# Fitting a nanobody to an acidic surface of a MoaD family protein

An aspartate, set in a loop crowded with other acidic residues, offers both its side chain and its backbone to a tyrosine of the starting nanobody. It belongs to the target, a MoaD family protein from Eggerthellaceae, possibly shown here as a single domain. All structures and binding effects below are computed, not measured.

Target: MLVKFFATYRQIAGCKSCDVPAPQDVLALMEELSKRWPEFRNLILNEDGTDKGDDVIIMVNGRHIEHLEGVATPLTEQDYVAVTPLVAGG

Starting nanobody: QVQLVESGGGLVRTGGSLRLSCAASGSIRRSNYRKWYRQAPGLQREWIATIRFNGKVRYASSVEGRFTGSRENEETVYLYLNNLEPEDTAVYYCEVSKYYGKDSYWGQGTQVTVSS

Folding the sequences together gives this model.
Amino acid sequence: MLVKFFATYRQIAGCKSCDVPAPQDVLALMEELSKRWPEFRNLILNEDGTDKGDDVIIMVNGRHIEHLEGVATPLTEQDYVAVTPLVAGG
Amino acid sequence: QVQLVESGGGLVRTGGSLRLSCAASGSIRRSNYRKWYRQAPGLQREWIATIRFNGKVRYASSVEGRFTGSRENEETVYLYLNNLEPEDTAVYYCEVSKYYGKDSYWGQGTQVTVSS
């Protein structure tokens, strides 16, 4: 499954995109990214195991997950996921 | 338009066990986070467990190995309290977090009292 990083997240990942075996859902993806790049852990997840949805934008196949099932949105190997920080100026 | 009711609290001796229940009604979804907190007199509210939509549970280090969270269905979650100590005495609250861990609703709590 292709994951694209934007803005400062490209510097954390050291790439514009990476291949990640499709996890079951978006929350599982956020956990996998946090394991591979520990700097993401405090940017995208809380200590209580919830997501930082106010601080990160996640798109699945061009759709913001808020218009899908949120972090419960299921993922497949054919999906394209974009991960970007929420830029100030909301 | 979410209501939460905690139940199952009570008085128990050190080493005892309790099962807490949290029933939610109203506009809830499977994807919502279900969390347990507790607050002892004079202390800050403490997060203790998050039950996620996939059935996986995250625990605070203070209760890991002694407490078990579970989901029965979309409405009801449990917290099993084992090997209770006097320091576990608190009002236990459940929470549902809607969208992205936002728009939280809380119950009124259930008292757990652990005597020596």
């Amino acid at each position: 499954m292709l994951v694209k990083f934007f803005a400062t997240y490209r510097q954390i990942a050291g790439c514009k995109s990476c291949d990640v075996p499709a996890p079951q859902d978006v929350l599982a993806l956020m956990e996998e990214l946090s394991k591979r790049w520990p700097e993401f852990r405090n940017l995208i997840l809380n200590e209580d195991g919830t997501d930082k949805g106010d601080d990160v934008i996640i798109m699945v196949n061009g759709r913001h997950i808020e218009h899908l099932e949120g972090v419960a949105t299921p993922l497949t190997e054919q999906d394209y996921v974009a991960v970007t920080p929420l830029v100030a100026g909301g | 338009q979410v209501q939460l009711v905690e139940s199952g609290g009570g008085l128990v001796r050190t080493g005892g066990s309790l099962r807490l229940s949290c029933a939610a009604s109203g506009s809830i979804r499977r994807s919502n986070y279900r969390k347990w907190y507790r607050q002892a007199p004079g202390l800050q509210r403490e997060w203790i467990a998050t039950i996620r939509f996939n059935g996986k549970v995250r625990y605070a280090s203070s209760v890991e190995g002694r407490f078990t969270g579970s989901r029965e269905n979309e409405e009801t979650v449990y917290l099993y309290l084992n090997n209770l100590e006097p320091e576990d005495t608190a009002v236990y609250y459940c929470e549902v977090s809607k969208y992205y861990g936002k728009d939280s609703y809380w119950g009124q709590g259930t008292q757990v009292t652990v005597s020596s």

Numbering runs sequentially along each chain, not by an antibody scheme. Every mutation is in the nanobody, and each mutant is compared with the template, the best design so far.

## 1. Positions 35 and 99

Lysine 35, salt-bridged to target Asp48, changes to histidine, as does tyrosine 99, which rests on target Glu66. The result is a large predicted loss, with no reliable pose. Histidine is shorter than lysine and mostly uncharged, so it probably cannot keep the bridge, though either mutation could be responsible.

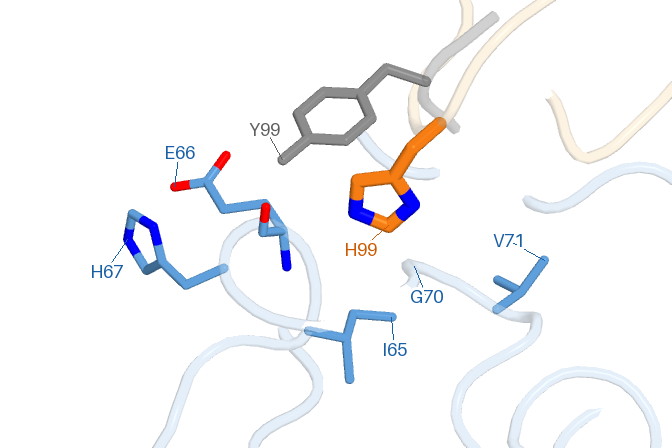
Tyrosine 99 to histidine near target Glu66 and Gly70, with the old side chain gray, the new one orange and target residues blue. Dashes in these pictures mark polar contacts in a single prediction; the description keeps to bonds found in a majority of the models.

## 2. Positions 30, 50 and 99

The mutations are arginine 30 to lysine, threonine 50 to serine and tyrosine 99 to tryptophan. The old residues respectively graze target Glu69 and Ala72, hydrogen-bond to the Asp48 backbone and pack against Glu66. Predicted affinity decreases. Ser50 keeps the bond and Trp99 extends to target Gly70 and Val71, while Lys30 makes no lasting contact. These contacts do not readily explain the loss.

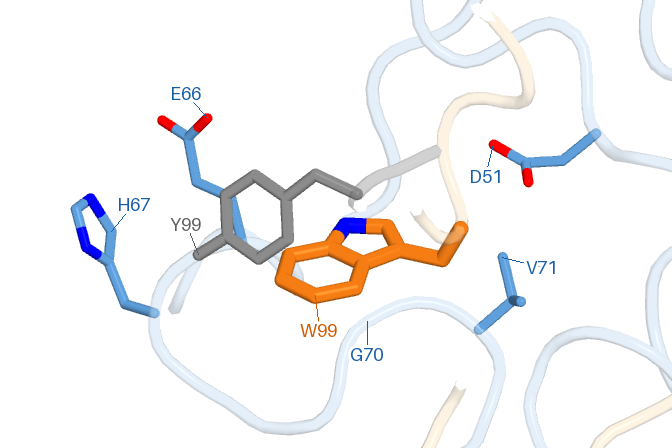
Tyrosine 99 to tryptophan beside target Glu66, Gly70 and Val71.

## 3. Positions 33 and 53

Tyrosine 33, which lies on target Thr50 and Asp51 and hydrogen-bonds to Asp51's side chain and backbone, becomes lysine. Phenylalanine 53, covering target Asp25, Leu27, Val71 and Ala72, becomes asparagine. The mutant is predicted to bind far worse and cannot be placed confidently. Removing both rings probably costs too much packing.

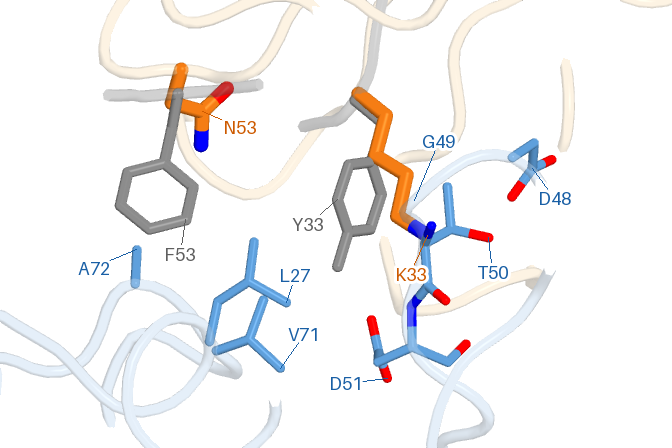
Tyrosine 33 to lysine and phenylalanine 53 to asparagine, overlaid on the template's pose near target Asp51 and Leu27.

## 4. Positions 31, 53 and 99

Serine 31, brushing target Glu69 and Ala72, changes to glycine. It comes with phenylalanine 53 to histidine, at the target's Leu27 patch, and tyrosine 99 to phenylalanine, at its Glu66. This is a predicted gain and becomes the template. His53 still packs on target Leu27, Val71 and Ala72 but now hydrogen-bonds to Asp25, and Phe99 adds Gly70. A polar ring plausibly suits a greasy patch with an acidic edge.

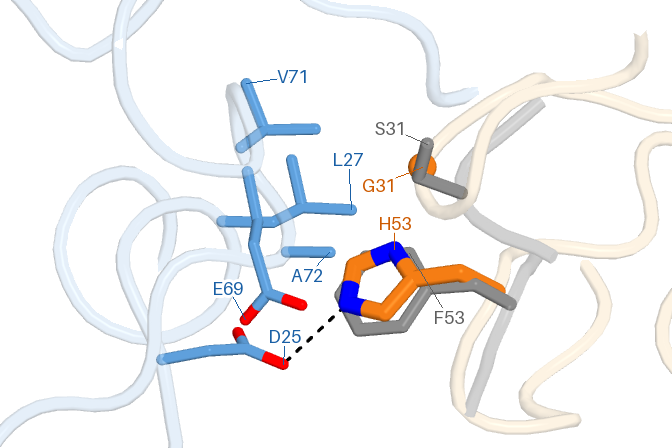
Phenylalanine 53 to histidine and serine 31 to glycine near target Asp25, Leu27 and Ala72.

## 5. Positions 33, 99 and 100

Here the mutations are tyrosine 33 to alanine, phenylalanine 99 to leucine and tyrosine 100 to threonine. These rings contact, in turn, the target's Asp51 loop, its Glu66 and Gly70, and its Gly53, His64 and Ile65. A weaker binder is expected. Leu99 still packs and Thr100 meets target Glu66, but Ala33 cannot replace the bonds to Asp51, a likely cost.

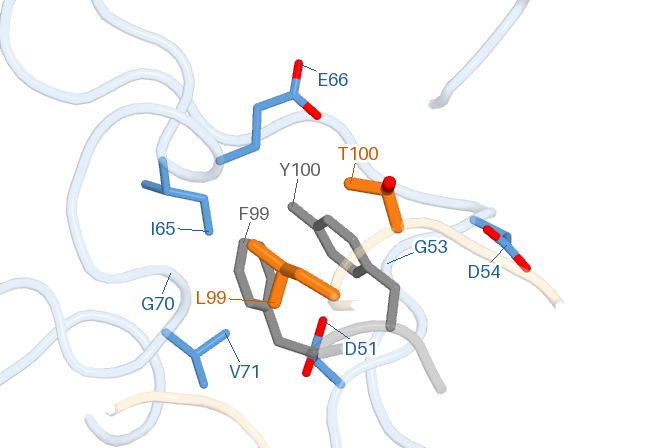
Tyrosine 100 to threonine and phenylalanine 99 to leucine near target Gly53, Ile65 and Glu66, with the old binder overlaid on the new pose.

## 6. Positions 52 and 54

Arginine 52, which touches target Leu27 and pairs with Glu31, changes to aspartate. Asparagine 54, without a steady partner, changes to arginine. Predicted affinity increases, and both mutations are kept. Arg54 takes over both contacts, perhaps from a better angle, which may outweigh placing Asp52 near the like charge of target Glu31.

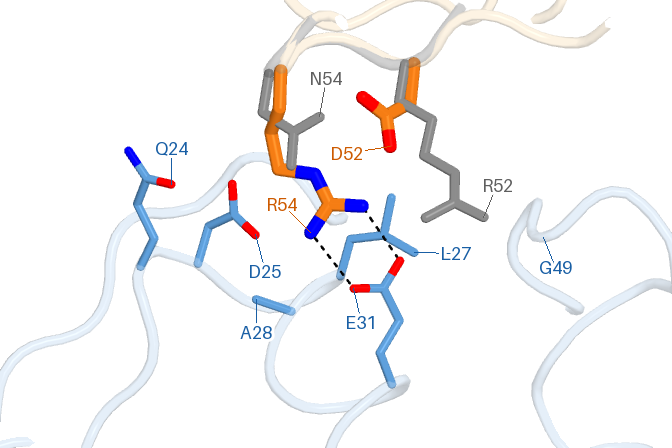
Arginine 52 to aspartate and asparagine 54 to arginine beside target Leu27 and Glu31.

## 7. Positions 99 and 100

Phenylalanine 99, now on target Gly70, Val71 and Ala72, returns to tyrosine. Tyrosine 100, on target Gly53, His64 and Ile65 with its backbone bonded to Asp51, becomes tryptophan. Predicted binding is essentially unchanged, so the template stays. Both new rings cover much the same ground, suggesting some freedom among aromatics.

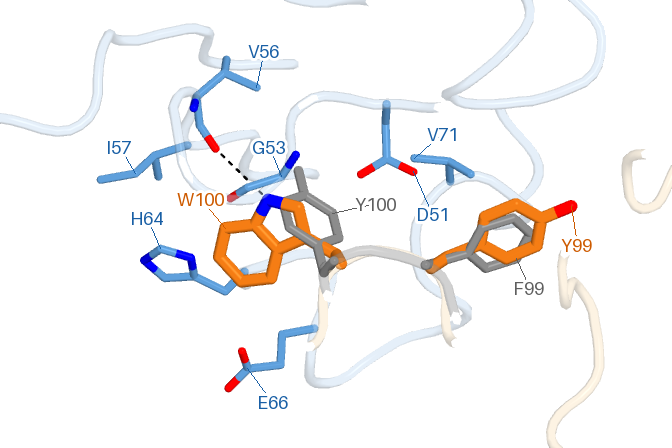
Tyrosine 100 to tryptophan and phenylalanine 99 to tyrosine near target His64, Glu66 and Val71.

## 8. Positions 32, 34 and 102

Asparagine 32 to aspartate and arginine 34 to phenylalanine alter residues with no steady target contact. Lysine 102 to arginine alters the salt-bridge partner of target Asp54. The mutant is predicted to bind better and is carried forward. Asp32 and Phe34 stay clear of the target, and Arg102 only grazes Asp54. However, nanobody Arg29 gains bonds to the target's Glu66 and Leu68 backbone, so the benefit may be indirect, through the shape of CDR1.

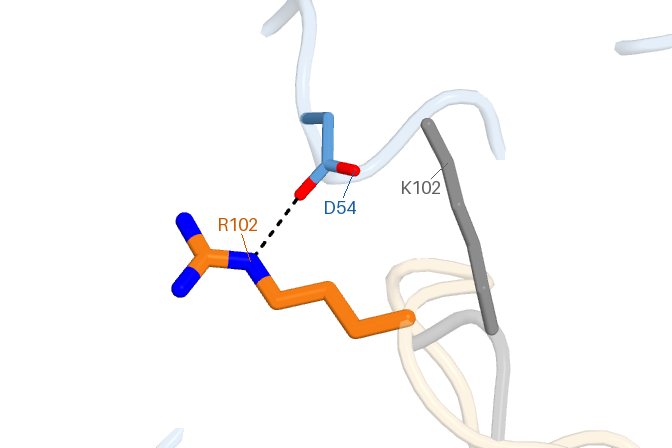
Lysine 102 to arginine beside target Asp54.

## 9. Positions 52 and 100

Aspartate 52, on target Leu27 and near Glu31, changes to tyrosine. Tyrosine 100, which packs on target Gly53, His64 and Glu66 and hydrogen-bonds to His64, changes to phenylalanine. The predicted gain makes this the template. Tyr52 packs on target Leu27 and Gly49 and bonds to the Gly49 backbone. Phe100 gives up the His64 bond but adds packing on target Asp51, Val56 and Ile65. Reduced repulsion and broader packing may both help.

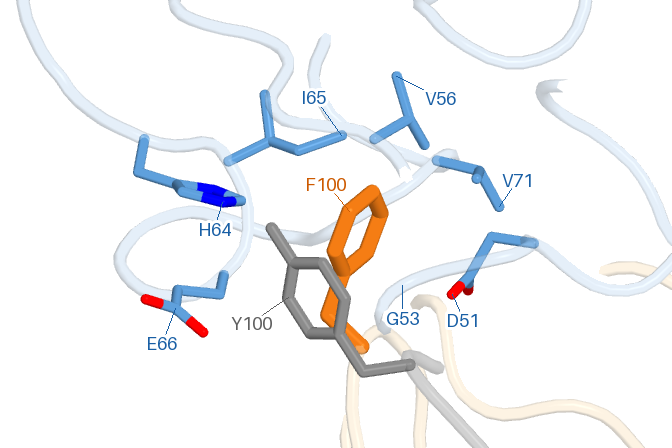
Tyrosine 100 to phenylalanine among target Asp51, Val56, His64 and Ile65.

## 10. Positions 30 and 99

Arginine 30, against target Ala72, becomes threonine, and phenylalanine 99, against target Glu66, Glu69 and Gly70, becomes asparagine. Predicted affinity decreases sharply. Thr30 keeps its contact, while Asn99 trades packing for hydrogen bonds to target Asp51 and the Val71 backbone. Phe100 also loses its hold on Asp51. The new bonds apparently cannot replace a ring.

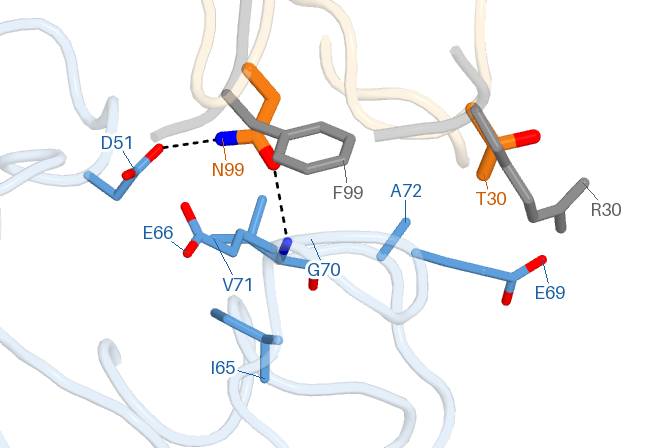
Phenylalanine 99 to asparagine and arginine 30 to threonine near target Asp51, Val71 and Ala72.

## 11. Positions 53 and 100

Histidine 53, bonded to target Asp25 and packed on Leu27 and Ala72, reverts to phenylalanine. Phenylalanine 100, spread from target Asp51 to Glu66, shrinks to serine. The prediction is about level, and the template stands. Ser100 retains only the backbone bond to target Asp51, while Phe53 and Arg54 shift to target Glu69. The ring at 100 seems dispensable here, although the rearrangement may compensate.

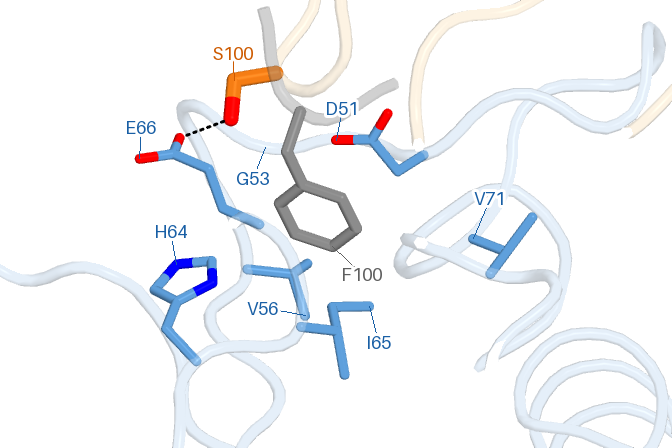
Phenylalanine 100 to serine near target Asp51, Val56 and His64.

## 12. Positions 50 and 54

Threonine 50, bonded to the target's Asp48 backbone, changes to lysine. Arginine 54, now touching target Gln24 and paired with Asp25, changes to glutamine. A much weaker binder is expected, and no dependable pose emerges. Glutamine cannot form the salt bridge, and lysine may be too long for position 50.

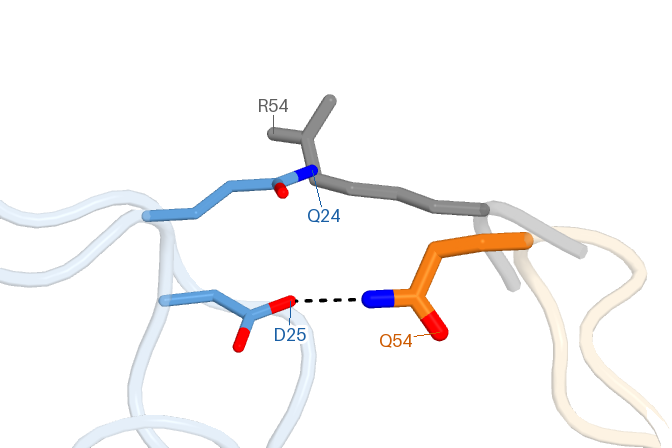
Arginine 54 to glutamine beside target Gln24 and Asp25.

## 13. Positions 50 and 99

Threonine 50 to serine, at the target's Asp48 backbone, is paired with phenylalanine 99 to tryptophan, at its Glu66, Glu69 and Gly70. The predicted loss is large. Ser50 barely reaches Asp48. Trp99 adds target Val71, but Phe100 leaves Val56 and Glu66, and His53 leaves Leu27. The bigger ring may unsettle its neighbours, though mutant 2 also paired it with Ser50, so their effects cannot be separated.

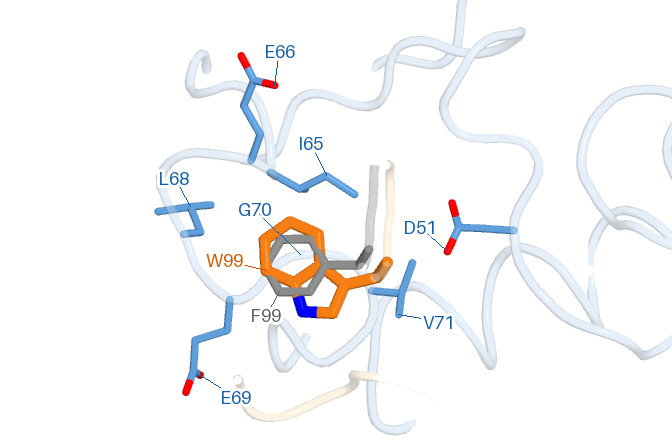
Phenylalanine 99 to tryptophan near target Glu66, Glu69, Gly70 and Val71.

## 14. Positions 29, 52 and 58

This mutant combines arginine 29 to lysine, tyrosine 52 to tryptophan and arginine 58 to tyrosine. Arg29 grazes target Glu66, Tyr52 sits on Leu27 and Gly49, and Arg58 bonds to the Glu47 backbone near the target's Arg41. It is predicted to bind much worse. Trp52 keeps its contacts and adds target Glu31, Tyr58 trades its bond for packing on Gly49, and Lys29 disengages. Packing thins at nanobody positions 33, 99 and 100, perhaps because the bulkier rings shift the fit.

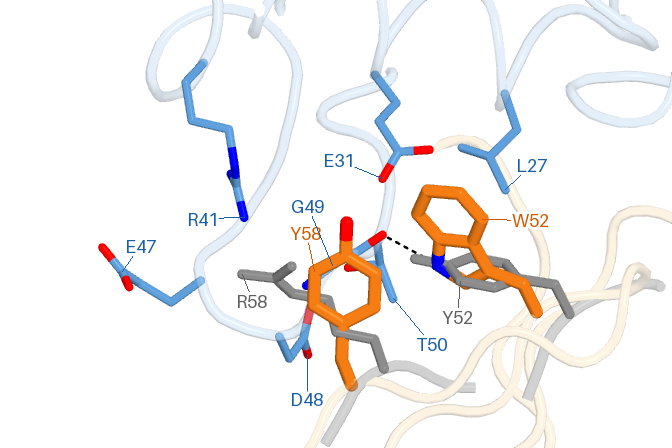
Tyrosine 52 to tryptophan and arginine 58 to tyrosine near target Leu27, Glu47 and Gly49.

## 15. Positions 99 and 100

Phenylalanine 99 changes to glutamine and phenylalanine 100 to proline. Together the rings cover the target from His64 to Gly70, and the backbone at 100 bonds to target Asp51. Predicted affinity drops steeply. Gln99 merely brushes Asp51, and Pro100 packs only on Glu66. Proline has no backbone NH to donate, which probably compounds the lost packing.

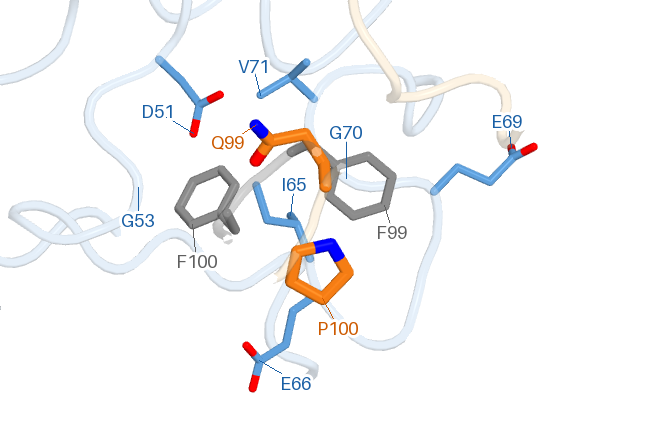
Phenylalanine 100 to proline and phenylalanine 99 to glutamine near target Asp51 and Glu66.

## 16. Positions 50 and 99

Threonine 50, the partner of the target's Asp48 backbone, becomes isoleucine, and phenylalanine 99, over target Glu66, Glu69 and Gly70, becomes histidine. A large predicted loss follows, with the pose uncertain. Isoleucine lacks a hydroxyl and histidine makes a more polar ring, so either could contribute.

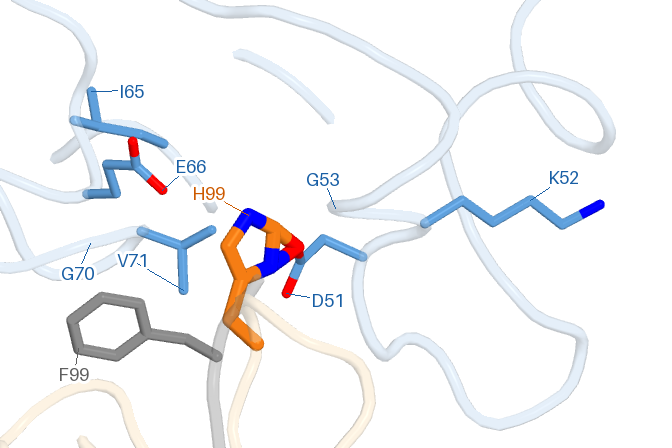
Phenylalanine 99 to histidine near target Glu66 and Gly70.

## 17. Positions 33 and 100

Tyrosine 33, on target Thr50, Asp51 and Val71, changes to serine. Phenylalanine 100, spanning target Asp51 to Glu66, changes to isoleucine. The mutant is expected to be a far weaker binder and finds no convincing pose. Since mutant 11 tolerates losing the ring at 100, suspicion falls on position 33, where serine is probably too short to reach Asp51.

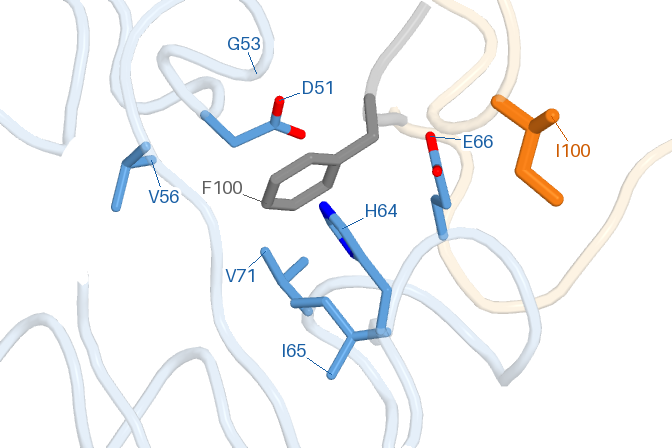
Phenylalanine 100 to isoleucine, overlaid on the template's pose near target Val56, His64 and Ile65.

## What this target wants

The best design is mutant 9, which has a confidently modelled interface and is predicted to bind far better than the starting nanobody.

Final nanobody: QVQLVESGGGLVRTGGSLRLSCAASGSIRRGDYFKWYRQAPGLQREWIATIYHRGKVRYASSVEGRFTGSRENEETVYLYLNNLEPEDTAVYYCEVSKFFGRDSYWGQGTQVTVSS

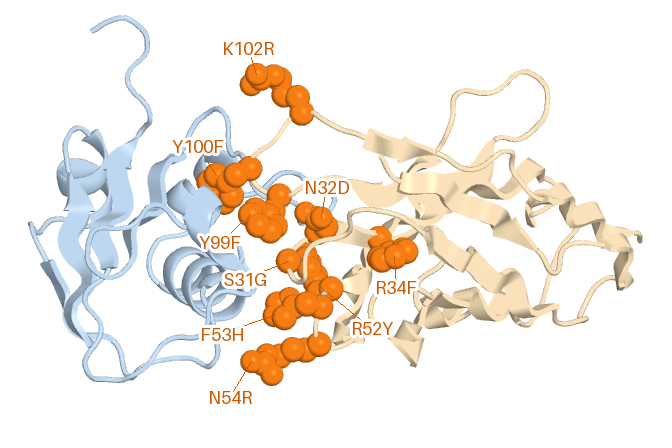
The final complex, with the target pale blue, the nanobody pale orange and side chains that differ from the start shown as orange spheres.

Because mutations always come in groups, advice on single positions is inferred. The predictions favor holding the target's acidic loop with nanobody Tyr33 and the backbone of residue 100 at Asp51, and with Lys35, Trp47 and Thr50 at Asp48. Beside target Leu27 they favor tyrosine at 52 and a ring at 53, where histidine also bonds to Asp25. Positive side chains at 54, 56 and 102 meet target Asp25, Glu31 and Asp54 in the final model.

Position 99 does best with phenylalanine or tyrosine, lying near target Glu66 and Gly70. Position 100 is more forgiving, with phenylalanine packing most broadly. The predictions argue against replacing Tyr33 or Thr50, putting asparagine, glutamine or histidine at 99, or placing proline at 100. Tryptophan at 52 or 99 also appears only in predicted losses, even though it touches more of the target.